# Recognizing a NUDIX domain-containing protein with a nanobody

A protein surface that mixes charged and nonpolar side chains poses a double problem. A binder must shield the nonpolar groups from water, yet offer a partner to any charge it covers. The site considered here, on a NUDIX domain-containing protein from Eubacteriales, is such a surface: an exposed phenylalanine and several prolines lie among glutamates, a lysine and an arginine.

Target sequence: MEYDCFIQKGNYYFRYRTGAIILRGREMLFVQNDLGGYYYMIGGAVHLGETSQACIEREVFEETGVPCKPVRCGIICENFFEGDRLDERICGMHCHVMEFYYLMEVPEGSAFAEETDTGEKLIWLPLDELDKYDVRPVMLKTKLKEAIDGGAVLHVVNQDIGSDT

Starting nanobody: QVQLQESGGGLVQPGGSLRLSCAASGSISRFSLVGWYRQPPGKQREWVATISSRDLTGYADSVKGRFAISRDNAKNTVYLQMNDLKPEDTAVYYCNAFRGFSDSWGQGTQVTVSS

Predicted starting complex, target first:
Amino acid sequence: MEYDCFIQKGNYYFRYRTGAIILRGREMLFVQNDLGGYYYMIGGAVHLGETSQACIEREVFEETGVPCKPVRCGIICENFFEGDRLDERICGMHCHVMEFYYLMEVPEGSAFAEETDTGEKLIWLPLDELDKYDVRPVMLKTKLKEAIDGGAVLHVVNQDIGSDT
Amino acid sequence: QVQLQESGGGLVQPGGSLRLSCAASGSISRFSLVGWYRQPPGKQREWVATISSRDLTGYADSVKGRFAISRDNAKNTVYLQMNDLKPEDTAVYYCNAFRGFSDSWGQGTQVTVSS
């Protein structure tokens, strides 16, 4: 039996997740969420006893059928956001997610389908046009190129605390 | 550190079948993904088929419906059943098991499809 690394207490929710930076030329692969329509990276929850590298290998293969390999970690993100009201599992929750984002190598001879294993759309977005899209977490719009071009792991805190300031 | 050894290659006529085997010196269940790659003459090595630790399978479009990957954890062996072989399937076939940033590769076995 496989268990996610998570803690929930009251309306506070912690998870440990990973995401995949998959490139084709100047485009990056995203999933379009079928509830809210926003764009996010392929990824998923890390299991107890599983490394984040093993997790992202598993998640990408499960969701796309393509055996991508992590090349290096580009970003470690502490991601704080309020749960989407359309998602009954996290509605009203204060979400705190530790996320590792890996640059991935796509094997020669492969091709991505138009949908994930659960039917959400896979779409290539131009890296220089991300401002036009509801990409989450929002820090990707400003940090992704640095992570791709640099050699060091970027540590980022993403606080999706509202505009009521 | 897991040693991989392929076998079962050979010469076959178009439309024929072969079964490749990949024997591992240790447990293959430790790897997230185990699979087959091939290198055609004068070309880059390309992905063929992969099986996960939960028996989920994936195939390159060029072999889908003709090739089947399976494994036997008790024997630490992965199989590639190749049916309806075509001249373009001619290549050296490599077994691969990978985990994180490092790979284990076999030495390869030659498959030649010739009329």

All structures and binding effects described here come from computation, and none is an experimental measurement. Residues are numbered sequentially along each chain, not by an antibody numbering scheme.

On the target, a helix presents Q53, E57, R58, F61 and E62. A loop carrying G65 and P67 leads into a strand with K69 and P70, and another loop supplies P107, E108 and S110. The nanobody meets this surface with its three CDR loops and part of its framework. Each step alters the running best, initially the starting nanobody, and is judged against it.

## R54→Y

The binder with R54→Y is predicted to be a much weaker hit than the running best. In CDR2, R54 forms a salt bridge with the target's E62. Tyrosine can donate a hydrogen bond but has no positive charge, which may be why the variant finds no reliable binding arrangement.

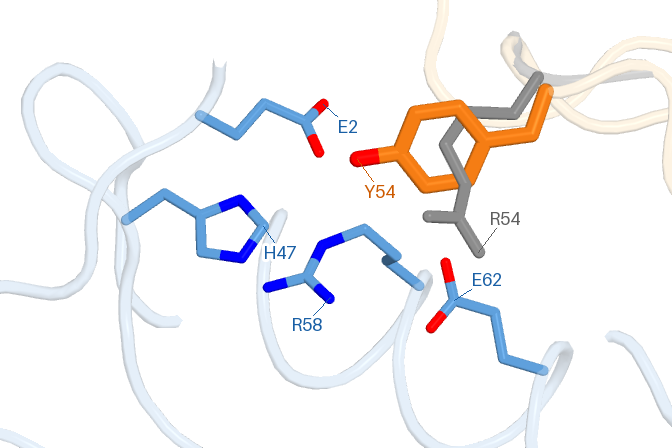
R54→Y overlaid on the earlier pose near target E2, R58 and E62, with the old side chain gray, the new one orange and target residues blue. Each close-up shows one of several predicted models, with close polar atoms joined by dashes; only those that persist from model to model count as bonds in the text.

## D103→S

With D103→S, the predicted affinity for the target falls sharply. D103, in CDR3, pairs with the target's K69. Serine is neutral and shorter, so it probably leaves the lysine without a partner, and the modelled complex becomes uncertain.

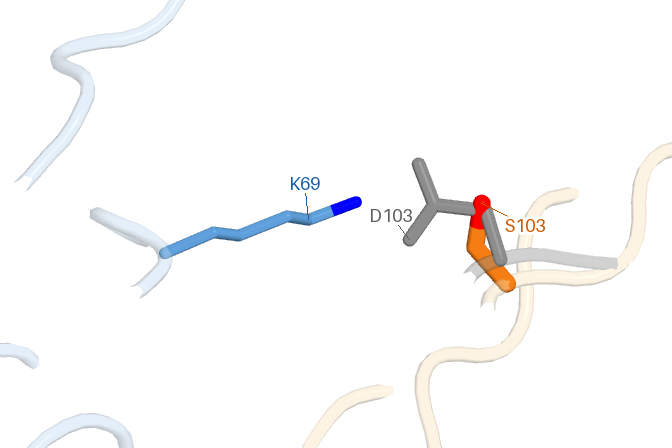
D103→S beside target K69.

## N96→W

N96→W is, by prediction, a severe impairment. N96 of CDR3 only grazes the target's K69, and the tryptophan variant cannot be placed with confidence. A light contact need not mean spare room: the bulky indole may crowd the lysine or the binder's own loop.

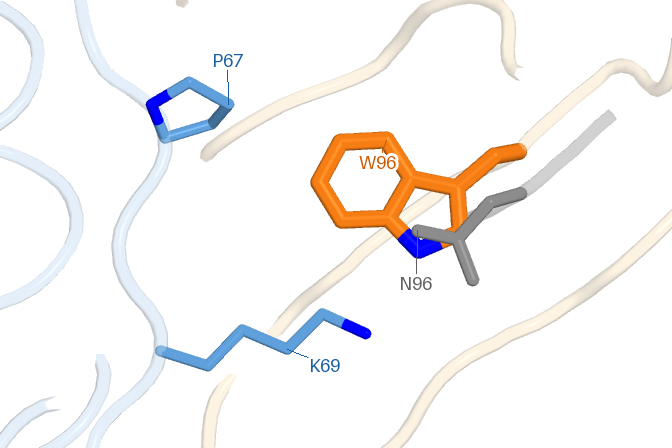
N96→W near target P67 and K69.

## F98→M and R99→L

Once F98→M and R99→L are made, the modelled interaction is badly undermined. In CDR3, F98 lies against the target's E57 and K69, while R99 brushes E57. The pair of changes removes both a flat ring and a positive charge near the glutamate. No dependable pose remains, and either change could be responsible.

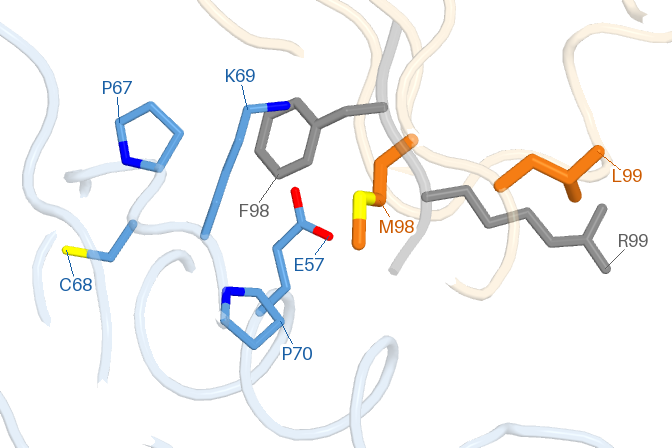
F98→M and R99→L near target E57, P67 and K69.

## L33→E

As for L33→E, the binder is expected to bind far worse. L33 of CDR1 covers the target's F61 and P67. Glutamate would bring a charge onto this nonpolar patch, close to the target's acidic E57, a likely reason that no convincing complex emerges.

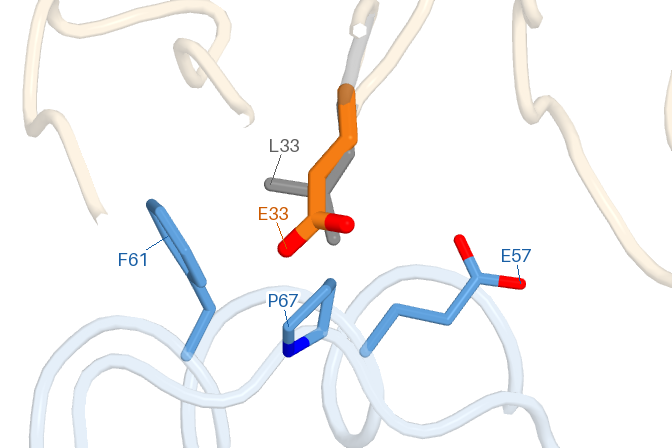
L33→E superimposed on the earlier pose, with target E57, F61 and P67.

## G58→I

G58→I gives a far weaker predicted hit than the running best. G58 of CDR2 makes only glancing contact with the target's F61 and G65. Isoleucine might seem a good match for an aromatic neighbor, but the variant has no clear pose, perhaps because a branched side chain does not fit here.

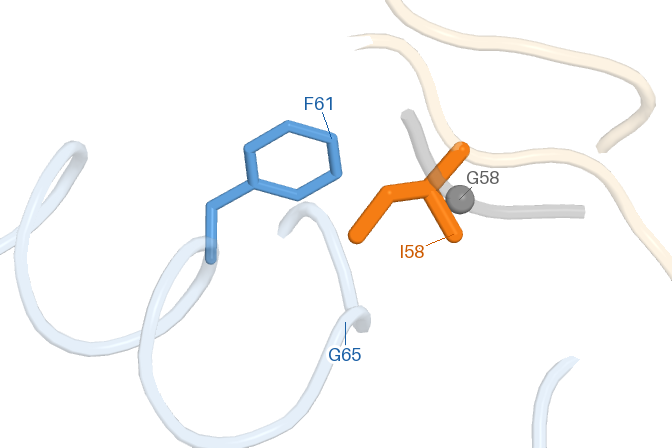
G58→I beside target F61 and G65.

## R54→L

With R54→L, the computed affinity drops steeply. Leucine retains some of the hydrocarbon character of arginine but cannot form the salt bridge to the target's E62. The position of the binder becomes uncertain, as with tyrosine, suggesting that the charged tip is what matters.

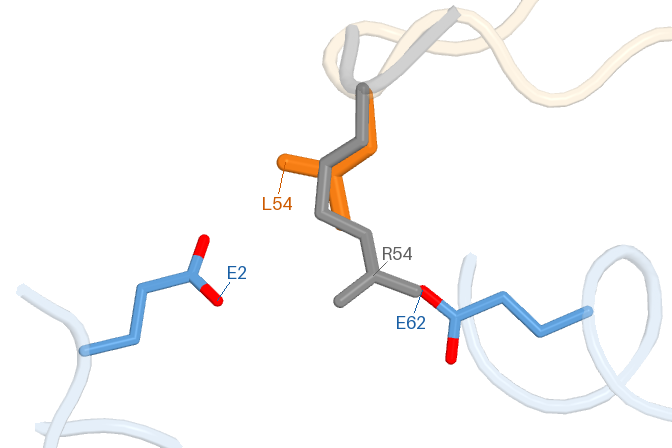
R54→L overlaid on the earlier pose, near target E2 and E62.

## R54→P

For R54→P, the prediction is a major impairment. Proline also gives up the ion pair with the target's E62, and no trustworthy pose results. Its ring may strain the CDR2 backbone as well, although the lost charge is the feature common to all these substitutions.

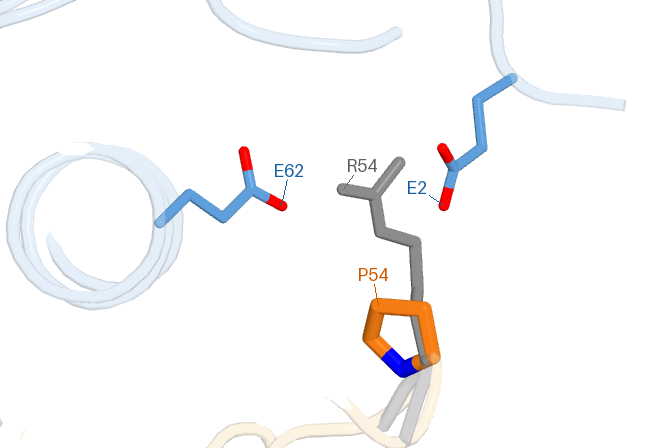
R54→P set onto the earlier pose, near target E2 and E62.

## F101→L

Once F101→L is made, the predicted interaction is strengthened. F101 of CDR3 spreads across the target's Q53, P70, V71, R72 and Y102, whereas leucine rests only against Q53. The contacts do not explain the gain, though a smaller side chain might let the loop settle more easily. F101→L is carried forward in the running best.

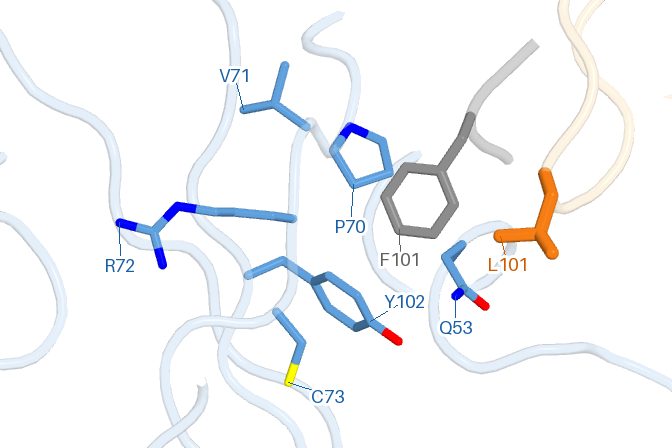
F101→L among target Q53, P70, V71, R72 and Y102.

## T50→I

As for T50→I, the binder ends up binding far worse in the model. T50 of CDR2 sits against the target's F61 and P67. Isoleucine keeps the branching but replaces the hydroxyl with a larger nonpolar group. The pose is no longer well defined, which suggests a space too snug for the added bulk.

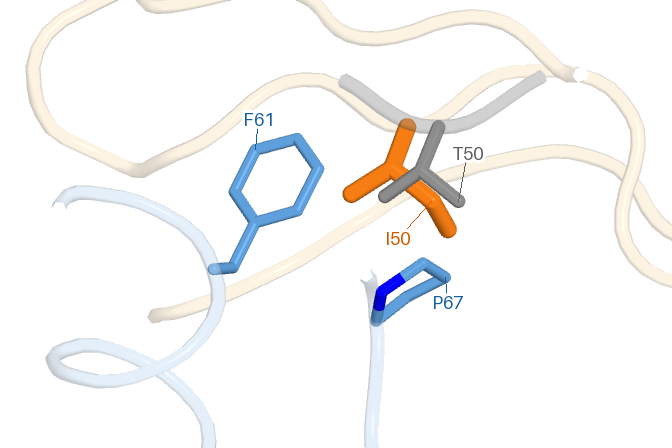
T50→I against target F61 and P67.

## G58→N

The binder with G58→N is computed to be a much weaker hit than the running best. Asparagine puts a polar side chain where glycine skims the target's F61 and G65, and no credible complex is found. Since nonpolar isoleucine fares similarly, the position probably depends on glycine's small size or backbone freedom.

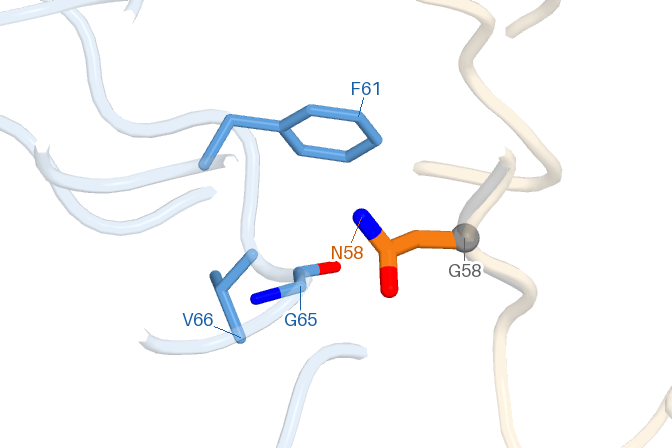
G58→N superimposed on the earlier pose, with target F61, G65 and V66.

## S32→T

With S32→T, the predicted affinity rises. S32 of CDR1 hardly reaches the target's A54 and E57, while threonine makes fuller contact with the helix at E57 and R58. The extra methyl group plausibly fills a small gap without sacrificing the hydroxyl. S32→T joins F101→L in the running best.

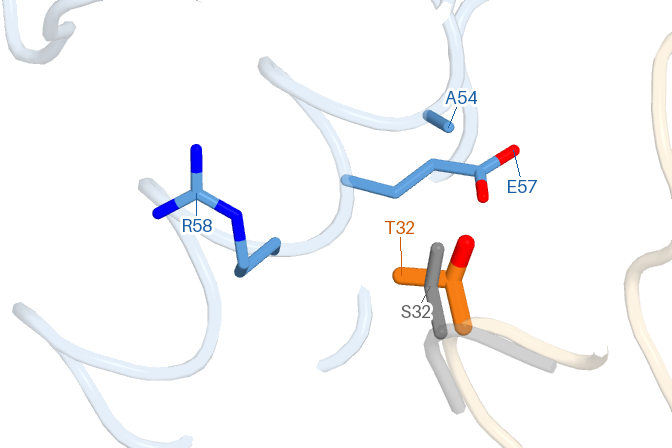
S32→T beside target A54, E57 and R58.

## S52→D and D103→N

S52→D with D103→N is a probable impairment, according to the model. At CDR2 position 52, aspartate keeps serine's contact with the target's F61 but brings a negative charge close to its E62. In CDR3, asparagine reduces the salt bridge with the target's K69 to a hydrogen bond. Both look electrostatically unfavorable, but their shares of the loss cannot be separated.

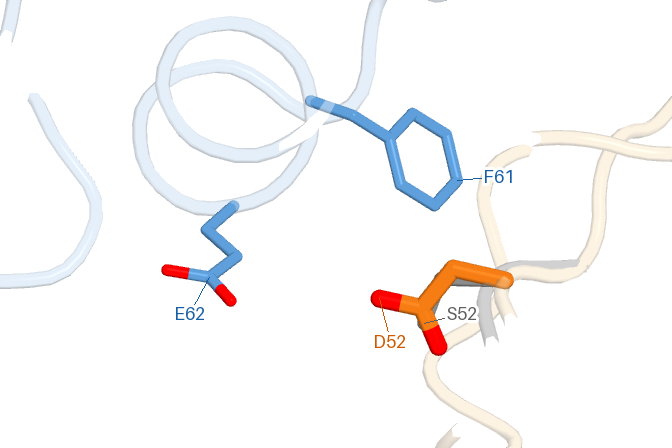
S52→D near target F61 and E62.

## G100→V

Once G100→V is made, the computed interaction is greatly undermined. In the running best, G100 of CDR3 lightly touches the target's Q53. Valine instead meets the target's T51, and the binder's L33 gains contact with target E57. These new contacts do not account for the loss; the loop may need a conformation that glycine adopts more readily than valine.

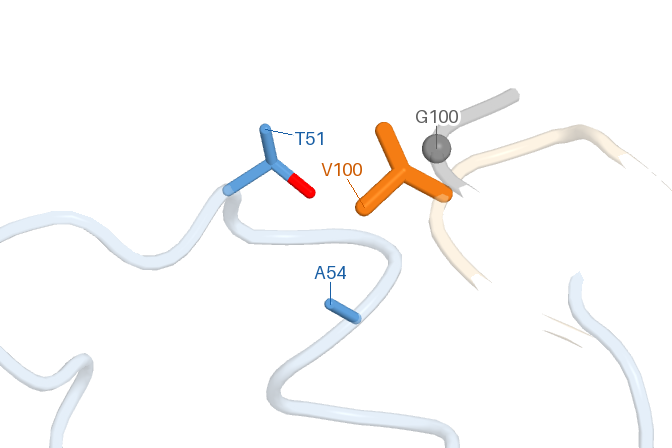
G100→V near target T51 and A54.

## S52→M

As for S52→M, the binder is predicted to bind much worse. The small S52 fits against the target's F61, whereas the methionine variant yields no reliable arrangement. A long side chain probably lacks room here, even though its chemistry would suit an aromatic ring.

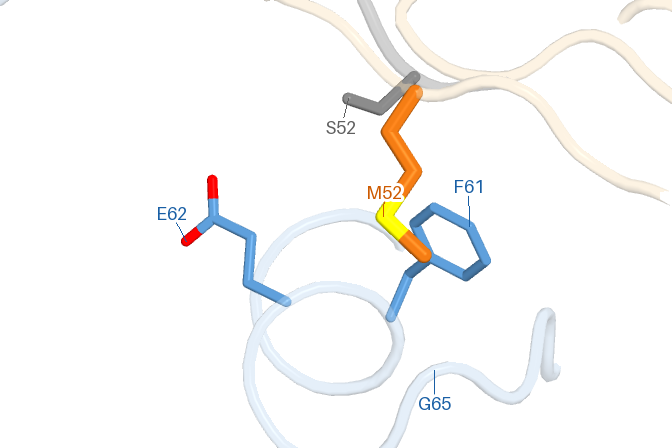
S52→M overlaid on the earlier pose, with target F61, E62 and G65.

## R54→Y alongside T32 and L101

The binder with R54→Y is again a far weaker predicted hit than the running best. In this background, R54 forms its salt bridge with the target's E2. Tyrosine once more leaves the pose unresolved, consistent with a need for positive charge whichever glutamate is the partner.

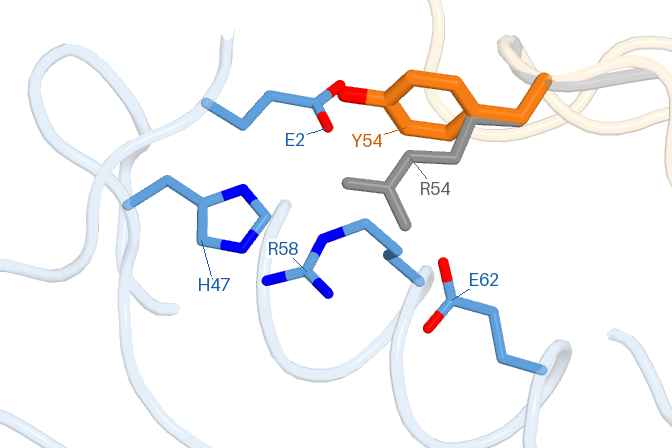
R54→Y set onto the earlier pose, near target E2, R58 and E62.

## L33→F and F98→Y

With L33→F and F98→Y, the modelled affinity rises. In CDR1, F33 keeps leucine's contacts with the target's F61 and P67 and extends to E57 and K69. In CDR3, Y98 still lies against E57 and K69, and now hydrogen-bonds to E57. The target's R58 meanwhile loses contact with the binder's T32 and gains it with R54. Broader nonpolar coverage and the added hydroxyl are both plausible benefits, but neither is tested alone. Both changes are kept.

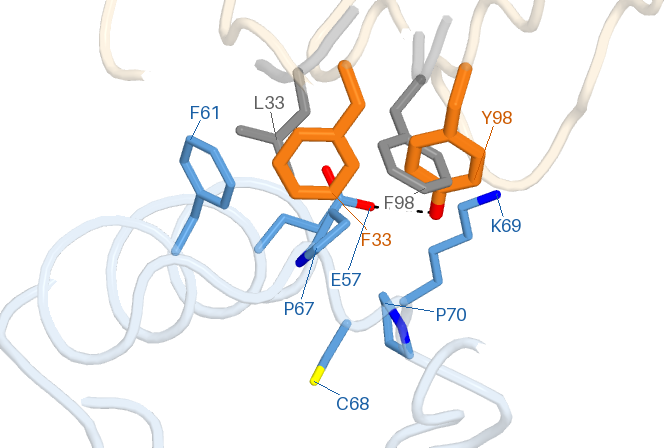
L33→F and F98→Y among target E57, F61, P67 and K69.

## What the target asks of a binder

The best design overall carries S32→T, L33→F, F98→Y and F101→L. It is predicted to bind far better than the starting nanobody, with a confidently modelled interface.

Final nanobody: QVQLQESGGGLVQPGGSLRLSCAASGSISRFTFVGWYRQPPGKQREWVATISSRDLTGYADSVKGRFAISRDNAKNTVYLQMNDLKPEDTAVYYCNAYRGLSDSWGQGTQVTVSS

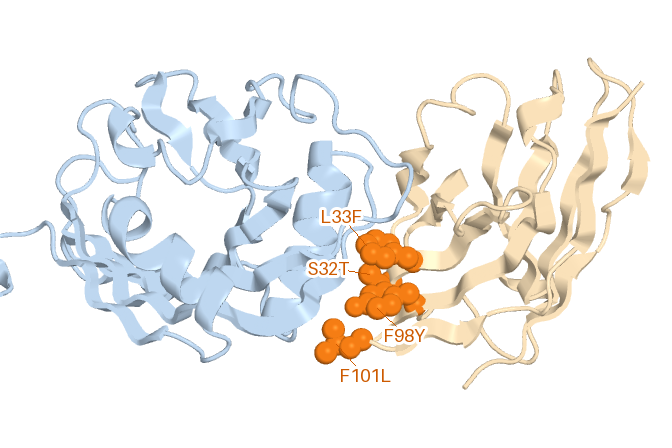
The final complex, with the target pale blue, the binder pale orange and the side chains that differ from the start as orange spheres.

The predictions favor a close-fitting, uncharged cover for the target's F61 and P67, supplied here by the binder's F33, T50, S52 and L56. Position 33 accommodates an aromatic ring, while positions 50 and 52 appear to need small side chains. Along the target's helix, the favored design offers hydroxyl-bearing T32 and Y98, both hydrogen-bonded to E57. At binder position 101, which ends up against the target's P70, leucine is preferred to phenylalanine.

Around this center, the predictions favor complementary charges. The binder's R54 pairs with the target's E2 and E62, despite the like charge of target R58 nearby, and the binder's D103 pairs with K69. The framework adds further contacts, although no step tests them: Q44, E46 and W47 meet the target's E108, and W47 also lies against P67, P107 and S110.

The predictions argue against neutralizing binder positions 54 or 103, placing an acid at 33 or probably at 52, adding bulk at 50, 52 or 96, and replacing the glycines at 58 and 100. They favor modest adjustments of shape that leave both charged anchors in place.